# An antibody Fv against a bacterial peptidase

The target is a bacterial protein of the S24/S26 peptidase group, possibly a single domain of it.

Target sequence: MATVTFDPDCSMDLNLELIKRPASTFFMRAAGTSMTGAGIYPEDILIVDRSLEATDRKVIIAIVNGELTVKRLRLKDGRAFLVAENEGYPPIEITGHMEFAVWGVVTYVVHSV

Starting Fv: VH: QVQLVQSGAEVKKPGSSVKVSCKASGGTIRFALISWVRQAPGQGLEWMGWILAIAGKTNYAQKFQGRVIITADESSNTAYMELNSLKSEDTAVYYCAKEEPIPSPTPYTISILIFGIWGQGTMVTVSS VL: DIVLTQTPLSLPVSLGDQASISCRSSQSLLHSNGNNYLHWYLQKPGQSPKLLIYKASNRLSGVPDRFSGSGSGTDFTLKISRVEAEDLGVYFCSQIGYGLTMTFGAGTKLELK

Here is the predicted structure of the unmutated complex.
């Protein structure tokens, strides 16, 4: 059961709160259902910061075979995986022969209810 | 392997404009920052700005704001830099440079925002 | 703007000497992930800049191991253990940090005595 309270800063500016580095921050619309387990649904706005390096457990925008995709990065035993947050999507191991690059790190999701 | 090939040298009169092209092969410019950097004879390197084609976003150095226009054409895989209201002090070699993600030697990081690929440079001479 | 100050501006050497070039930043280049976003380039006469060292200490593939970078925060050093003729030219330090603006040091000319 969730309760609610007033935020004492009722004039909060979301740009100031959510966008720490505006010049490196980009906005994208999510598509598909591969990240619903992380609370990312189609048409959500993703706030992406390109100044951040991708580390284990970060949700990232990756370039895979010429397309941008959103996935969770998992690092284990010297190996790296792109993991969907949806059981219907198998993990993809990143190998040295793949067309792969990190484009940026997702810092926030803006979801319309 | 990605290569950047720039348009040929230009001689311009003061008050005119120049537009330098930077065509990529071996990789797309779509997802990468393309920076423009110039070097006057005997001088150091001076960043002018970048474009990110997929986002339609540019960022210009304050010194060039209002005089520089950086564009990209994804279909031709080419970036452009246009400098207006040329003066003699704009005589320089103009370089384009492309960011290239570099796999880290460790499996825990992938390095980005690193400009390892440079065009050959374009000499622009501004003289009366 | 982040200002990079290189010293010396001219460094005369004999072949086989050790060379040391300093770069000082007006602001810390140390990221919260432990990486320093300072890079080193060599520009030989008539050529475009060539990346040697990225993130303070990482040699780009194909760069000889006589080149080493070190430092953290605001103070960085490039060392060449035994200068060879192909090492002559102008060395620049560079940064592209959180604001995604590039700045360069003024350069250090490595030249024969």
């Amino acid at each position: 059961m969730a309760t609610v309270t007033f935020d004492p800063d009722c004039s909060m500016d979301l740009n100031l709160e959510l966008i720490k580095r505006p010049a490196s921050t980009f906005f994208m619309r999510a598509a598909g259902t591969s990240m619903t387990g992380a609370g990312i649904y189609p048409e959500d706005i993703l706030i992406v910061d390109r100044s951040l390096e991708a580390t284990d457990r970060k949700v990232i925008i990756a370039i895979v075979n010429g397309e941008l995709t959103v996935k969770r990065l998992r690092l284990k035993d010297g190996r790296a995986f792109l993991v969907a947050e949806n059981e219907g999507y198998p993990p993809i191991e990143i190998t040295g022969h793949m067309e792969f690059a990190v484009w940026g790190v997702v810092t926030y999701v803006v979801h319309s209810v | 392997q990605v290569q950047l090939v720039q348009s040929g040298a230009e001689v311009k009169k003061p008050g005119s404009s120049v537009k330098v092209s930077c065509k990529a092969s071996g990789g797309t410019i779509r997802f990468a920052l393309i920076s423009w950097v110039r070097q006057a004879p005997g001088q150091g390197l001076e960043w002018m700005g970048w474009i990110l084609a997929i986002a339609g976003k540019t960022n210009y150095a304050q010194k060039f704001q209002g005089r520089v226009i950086i564009t990209a054409d994804e279909s031709s895989n080419t970036a452009y830099m246009e400098l207006n209201s040329l003066k003699s002090e704009d005589t320089a070699v103009y370089y384009c440079a492309k960011e290239e993600p570099i796999p880290s030697p460790t499996p825990y990081t992938i390095s980005i925002l690193i400009f390892g690929i440079w065009g050959q440079g374009t000499m622009v001479t501004v003289s009366s | 703007d982040i200002v990079l100050t290189q010293t010396p501006l001219s460094l005369p050497v004999s072949l086989g000497d050790q060379a040391s070039i300093s770069c000082r930043s007006s602001q810390s280049l140390l990221h919260s992930n432990g990486n320093n976003y300072l890079h080193w380039y060599l520009q030989k006469p008539g050529q475009s800049p060539k990346l040697l060292i990225y993130k303070a200490s990482n040699r780009l593939s194909g760069v000889p191991d006589r080149f080493s970078g070190s430092g953290s925060g605001t103070d960085f050093t490039l060392k060449i253990s035994r200068v060879e003729a192909e090492d002559l030219g102008v060395y620049f330090c560079s940064q592209i940090g959180y604001g995604l603006t590039m700045t360069f040091g003024a350069g250090t000319k490595l030249e024969l005595k």

The site combines hydrophobic strand residues, including Phe26, Ile63, Leu68, Phe100 and Trp103, with loops carrying Arg21, Arg50 and Glu53. Numbering is sequential along each chain; binder residues are marked VH or VL, and the rest are the target's. All structures and binding effects here are computed, not measured.

## The strands and neighbouring loops

Q: Is VH Phe31Ser + Leu52Thr + Ser111Thr favourable for binding?

A: No, it is predicted to be unfavourable. VH Ser31 keeps Ile63 and a backbone hydrogen bond to Trp103 but loses Gly66 and Leu68, while VH Thr52 leaves Trp103. A new hydrogen bond from VH Thr111 to Glu53 apparently cannot repay the lost hydrophobic cover.

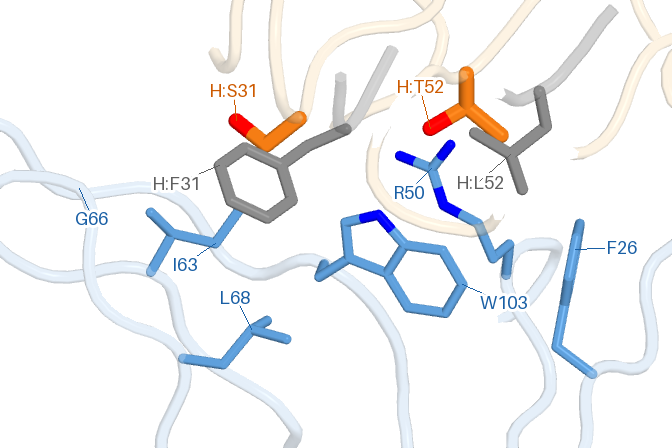
VH Phe31Ser + Leu52Thr near Phe26, Ile63, Leu68 and Trp103, with old side chains gray, new ones orange and target residues blue. Here and below, any dashes link polar atoms that lie close in one sampled model; some don't hold up in repeat predictions, and the text doesn't count them.

Q: How would VH Ile54Val + VL Leu100Ile change the interaction?

A: Hardly at all, by prediction, so the starting design stays. The shorter VH Val54 only grazes Leu68, and VL Ile100 holds Ala23 but releases Ser24. These contacts seem dispensable.

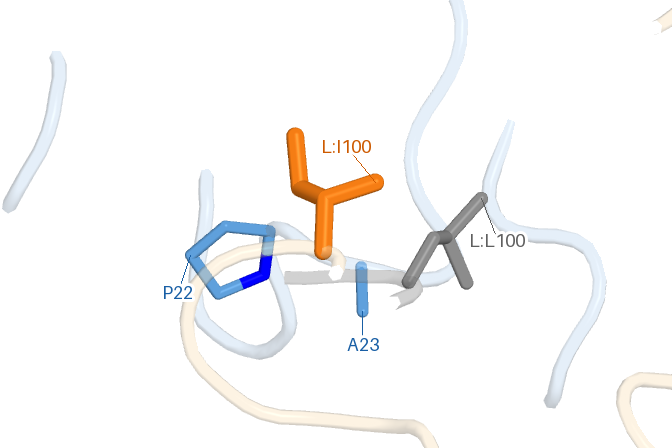
VL Leu100Ile near Pro22 and Ala23, with the old binder overlaid on the new pose.

Q: Is binding preserved, improved or reduced after VH Leu113Ser + VL His31Arg?

A: Improved in the model, making this the running best. VL His31 only brushes Ser51, whereas the longer arginine hydrogen-bonds to its backbone. VH Ser113 gives up marginal contacts, and VH Lys57 gains Pro22 and Ala23. Either mutation could be responsible.

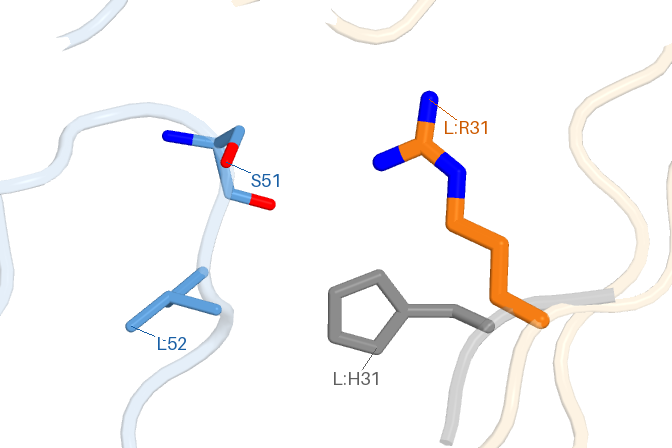
VL His31Arg beside target Ser51 and Leu52.

Q: Is the VH Leu33Arg + VL Arg31Gly variant a stronger binder?

A: No, it is predicted to be far weaker. VH Leu33 lightly touches Arg50, and arginine there brings two positive charges together. VL Gly31 also forfeits the Ser51 bond, so both mutations plausibly hurt.

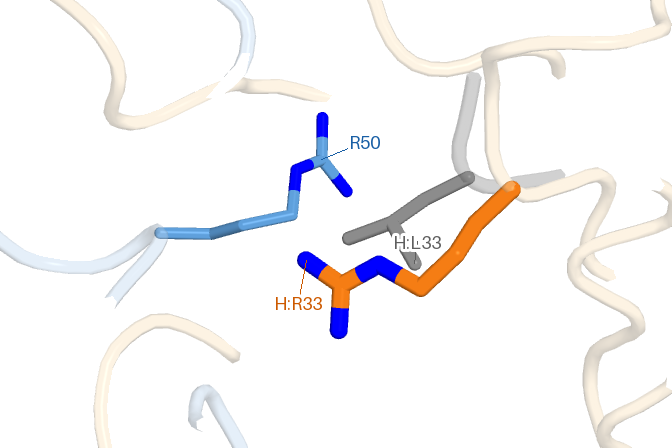
VH Leu33Arg beside Arg50.

## CDR-H3 and the charged residues

Q: Does VH Pro103Leu + Pro105Ile + Tyr108Arg improve binding, or is it a liability?

A: It improves predicted binding and becomes the running best. Neither proline has a steady contact, but VH Leu103 rests on Ile94 and Phe100, and VH Ile105 on Ala80. VH Arg108 loosens the tyrosine's hold on Leu75, while VH Ile110 gains Leu73 and a backbone bond to Ala54. Wider hydrophobic coverage is the likely benefit.

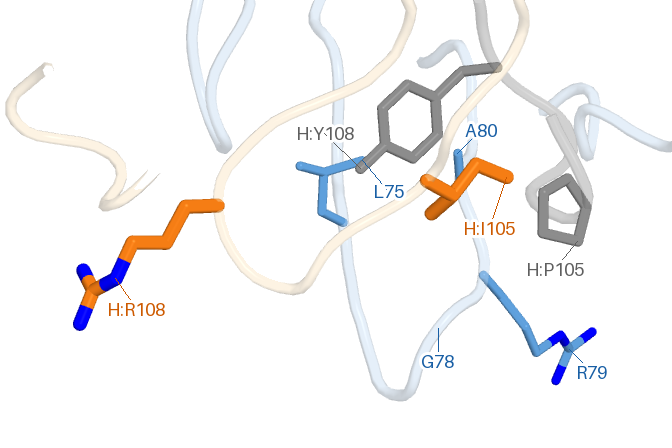
VH Tyr108Arg + Pro105Ile near Leu75, Arg79 and Ala80, with the old binder overlaid on the new pose.

Q: Would you call VH Glu99Gln + VL Asn33Pro favourable?

A: No, the prediction is unfavourable. The salt bridge from VH Glu99 to Arg50 becomes a neutral hydrogen bond. VL Pro33 lies against Glu53 and Thr55 but cannot donate asparagine's hydrogen bond to Glu53. Either polar loss could explain the decline.

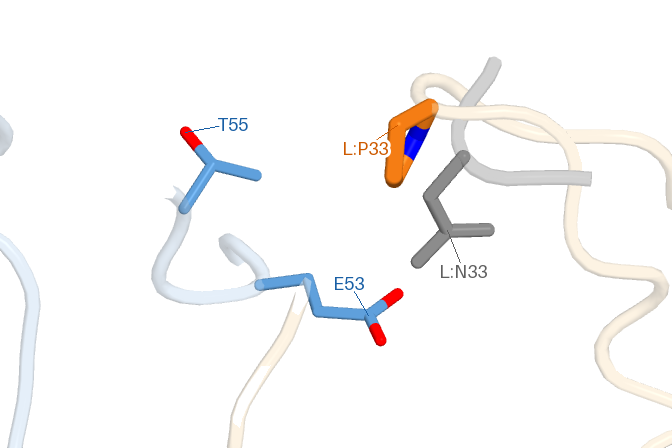
VL Asn33Pro beside Glu53 and Thr55.

Q: What would VH Arg108Ala + VL Tyr98Lys do to the interaction?

A: It is expected to weaken it greatly. VL Tyr98 lies against Arg21 and Ser51, with a backbone bond to Ser24; lysine keeps none of this, perhaps repelled by Arg21. VH Ala108 sheds arginine's light contacts and VH Ile105 leaves Ala80, so the blame may be shared.

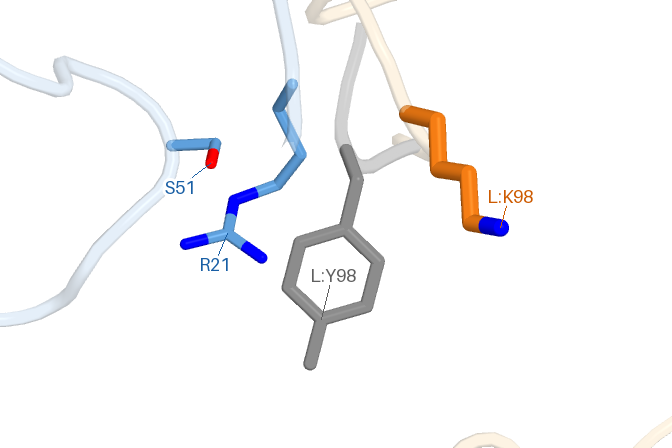
VL Tyr98Lys near Arg21 and Ser51.

## The hydrophobic patches and their rim

Q: Does binding hold, rise or fall with VH Phe31Leu + Trp50Phe + Lys57His?

A: It falls in the model. VH Leu31 retains phenylalanine's contacts, and VH Phe50 loses only a faint touch on Phe26. VH Lys57 bonds to the backbones of Pro22 and Thr25, whereas the shorter histidine bonds only to that of Ala23, making it a plausible but unproven cause.

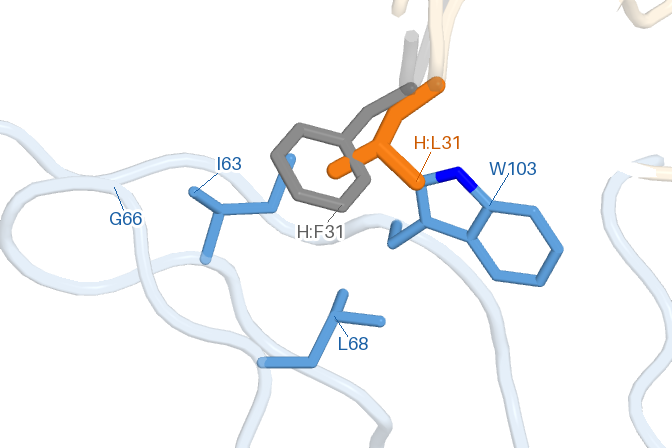
VH Phe31Leu among Ile63, Gly66, Leu68 and Trp103.

Q: Does VH Ile110Val + VL Asn33Ser make a stronger binder?

A: Yes, it is predicted to be stronger and becomes the running best. VH Val110 keeps Leu73, Leu75 and Phe100 but loses Ala54, and VL Ser33 preserves the hydrogen bond to Glu53. These contacts do not explain the gain.

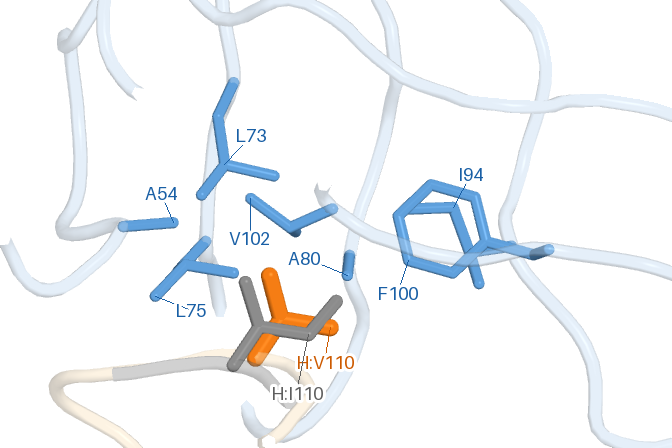
VH Ile110Val near Ala54, Leu73, Leu75 and Phe100.

Q: Is VH Phe31Tyr + Ile54Val + VL Ser33Gly a help or a liability?

A: Neither; it is modelled as neutral and set aside. VH Tyr31 keeps the ring's contacts, VH Val54 drops a marginal touch on Leu68, and VL Gly33 bonds to Glu53 through its backbone, which may substitute for the serine hydroxyl.

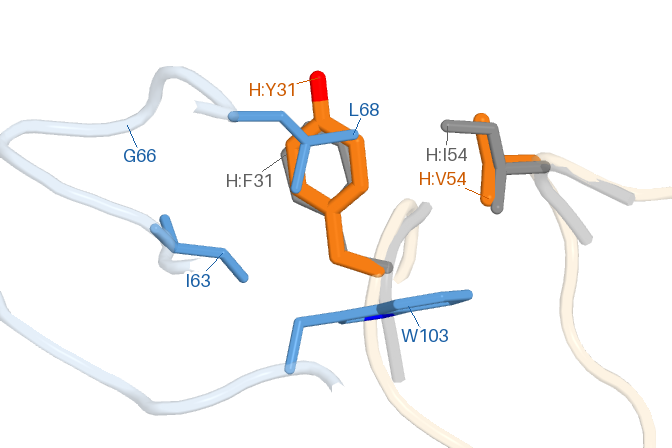
VH Phe31Tyr + Ile54Val near Ile63, Leu68 and Trp103.

Q: Could you say whether VH Leu52Tyr + Ser111Trp + VL Tyr98Leu is favourable?

A: It is predicted to be strongly unfavourable. Yet VH Tyr52 keeps Phe26 and Trp103 and adds a bond to Arg50, VH Trp111 turns a light touch on Val102 into packing and a hydrogen bond, and VL Leu98 still meets Arg21. The contacts leave this unexplained; crowding or the lost VL ring may matter.

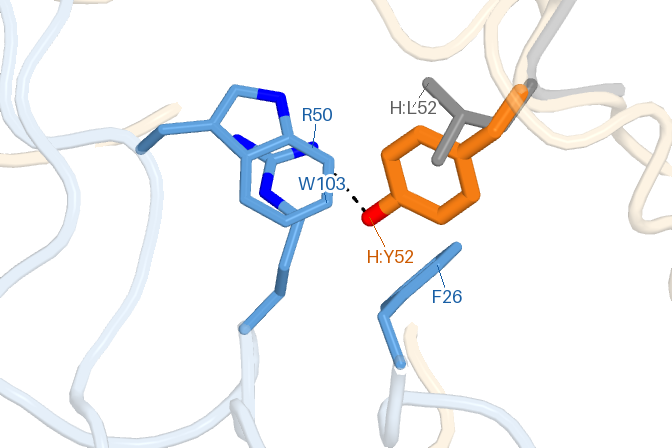
VH Leu52Tyr among Phe26, Arg50 and Trp103.

Q: How would VH Phe31Tyr + Leu52Ile + VL Thr101Arg alter the interaction?

A: Little change is predicted, and the running best stands. VH Tyr31 still covers Ile63 and Leu68, and VH Ile52 adds Arg50 to Phe26 and Trp103. VL position 101 has no lasting contact before or after.

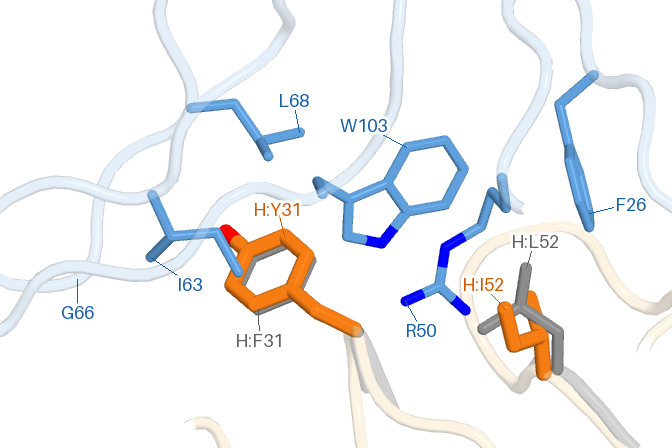
VH Phe31Tyr + Leu52Ile near Phe26, Arg50, Ile63 and Leu68.

Q: Is binding preserved, improved or reduced with VH Phe31Tyr + Leu52Ile alone?

A: Preserved in the model, and not carried forward. The pair packs as in the previous step, and VH Tyr31 adds a bond to the Gly66 backbone without evident benefit. The comparison suggests that VL Thr101Arg contributes little.

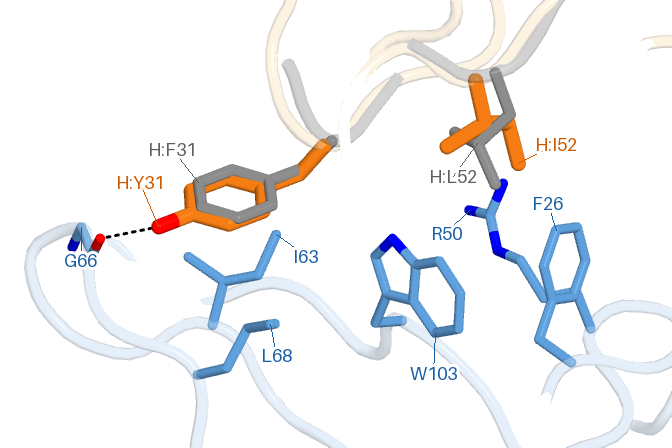
VH Phe31Tyr + Leu52Ile near Phe26, Arg50, Gly66 and Trp103.

Q: Is the VH Leu103Asn + VL Arg31Lys + Asn35Asp variant stronger?

A: No, it is expected to bind about as well and is not kept. VH Asn103 stays on Phe100 and adds a bond to its backbone. This may offset VL Lys31 losing the Ser51 bond and VL Asp35 replacing a hydrogen bond to Glu53 with a like charge.

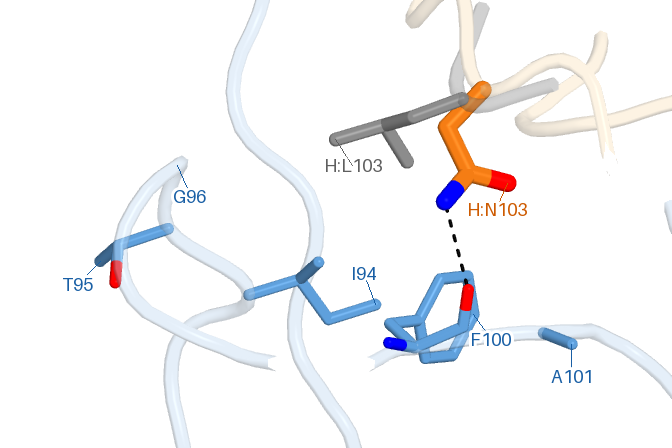
VH Leu103Asn near Ile94, Phe100 and Ala101.

## The whole interface

The overall best carries VH Pro103Leu + Pro105Ile + Tyr108Arg + Ile110Val + Leu113Ser and VL His31Arg + Asn33Ser. It is predicted to bind far better than the start, with a confidently modelled interface.

Final Fv: VH: QVQLVQSGAEVKKPGSSVKVSCKASGGTIRFALISWVRQAPGQGLEWMGWILAIAGKTNYAQKFQGRVIITADESSNTAYMELNSLKSEDTAVYYCAKEEPILSITPRTVSISIFGIWGQGTMVTVSS VL: DIVLTQTPLSLPVSLGDQASISCRSSQSLLRSSGNNYLHWYLQKPGQSPKLLIYKASNRLSGVPDRFSGSGSGTDFTLKISRVEAEDLGVYFCSQIGYGLTMTFGAGTKLELK

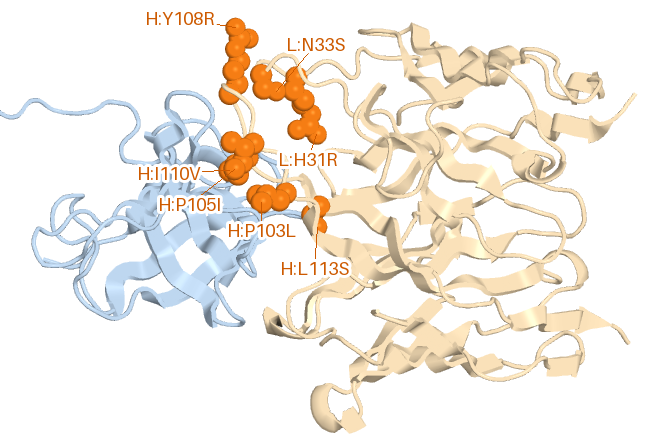
The final complex, with the target pale blue, the binder pale orange and side chains that differ from the start as orange spheres.

Since mutations come in groups, preferences at single positions are inferences. The predictions favor hydrophobic cover on the strands: an aromatic ring at VH 31 over Ile63 and Leu68, leucine or isoleucine at VH 52 against Phe26 and Trp103, and aliphatic side chains at VH 103, 105 and 110 across Phe100, Ala80, Leu73 and Leu75, though asparagine seems tolerated at VH 103.

Around the loops, they favor VH Glu99 opposite Arg50, VL Tyr98 against Arg21, hydrogen-bond donors around Glu53, and long basic residues at VH 57 and VL 31 that reach the target's backbone. They argue against positive charge beside Arg50 or Arg21, small polar residues at VH 31 and 52, and bulky aromatics at VH 52 and 111 together, even when these add contacts.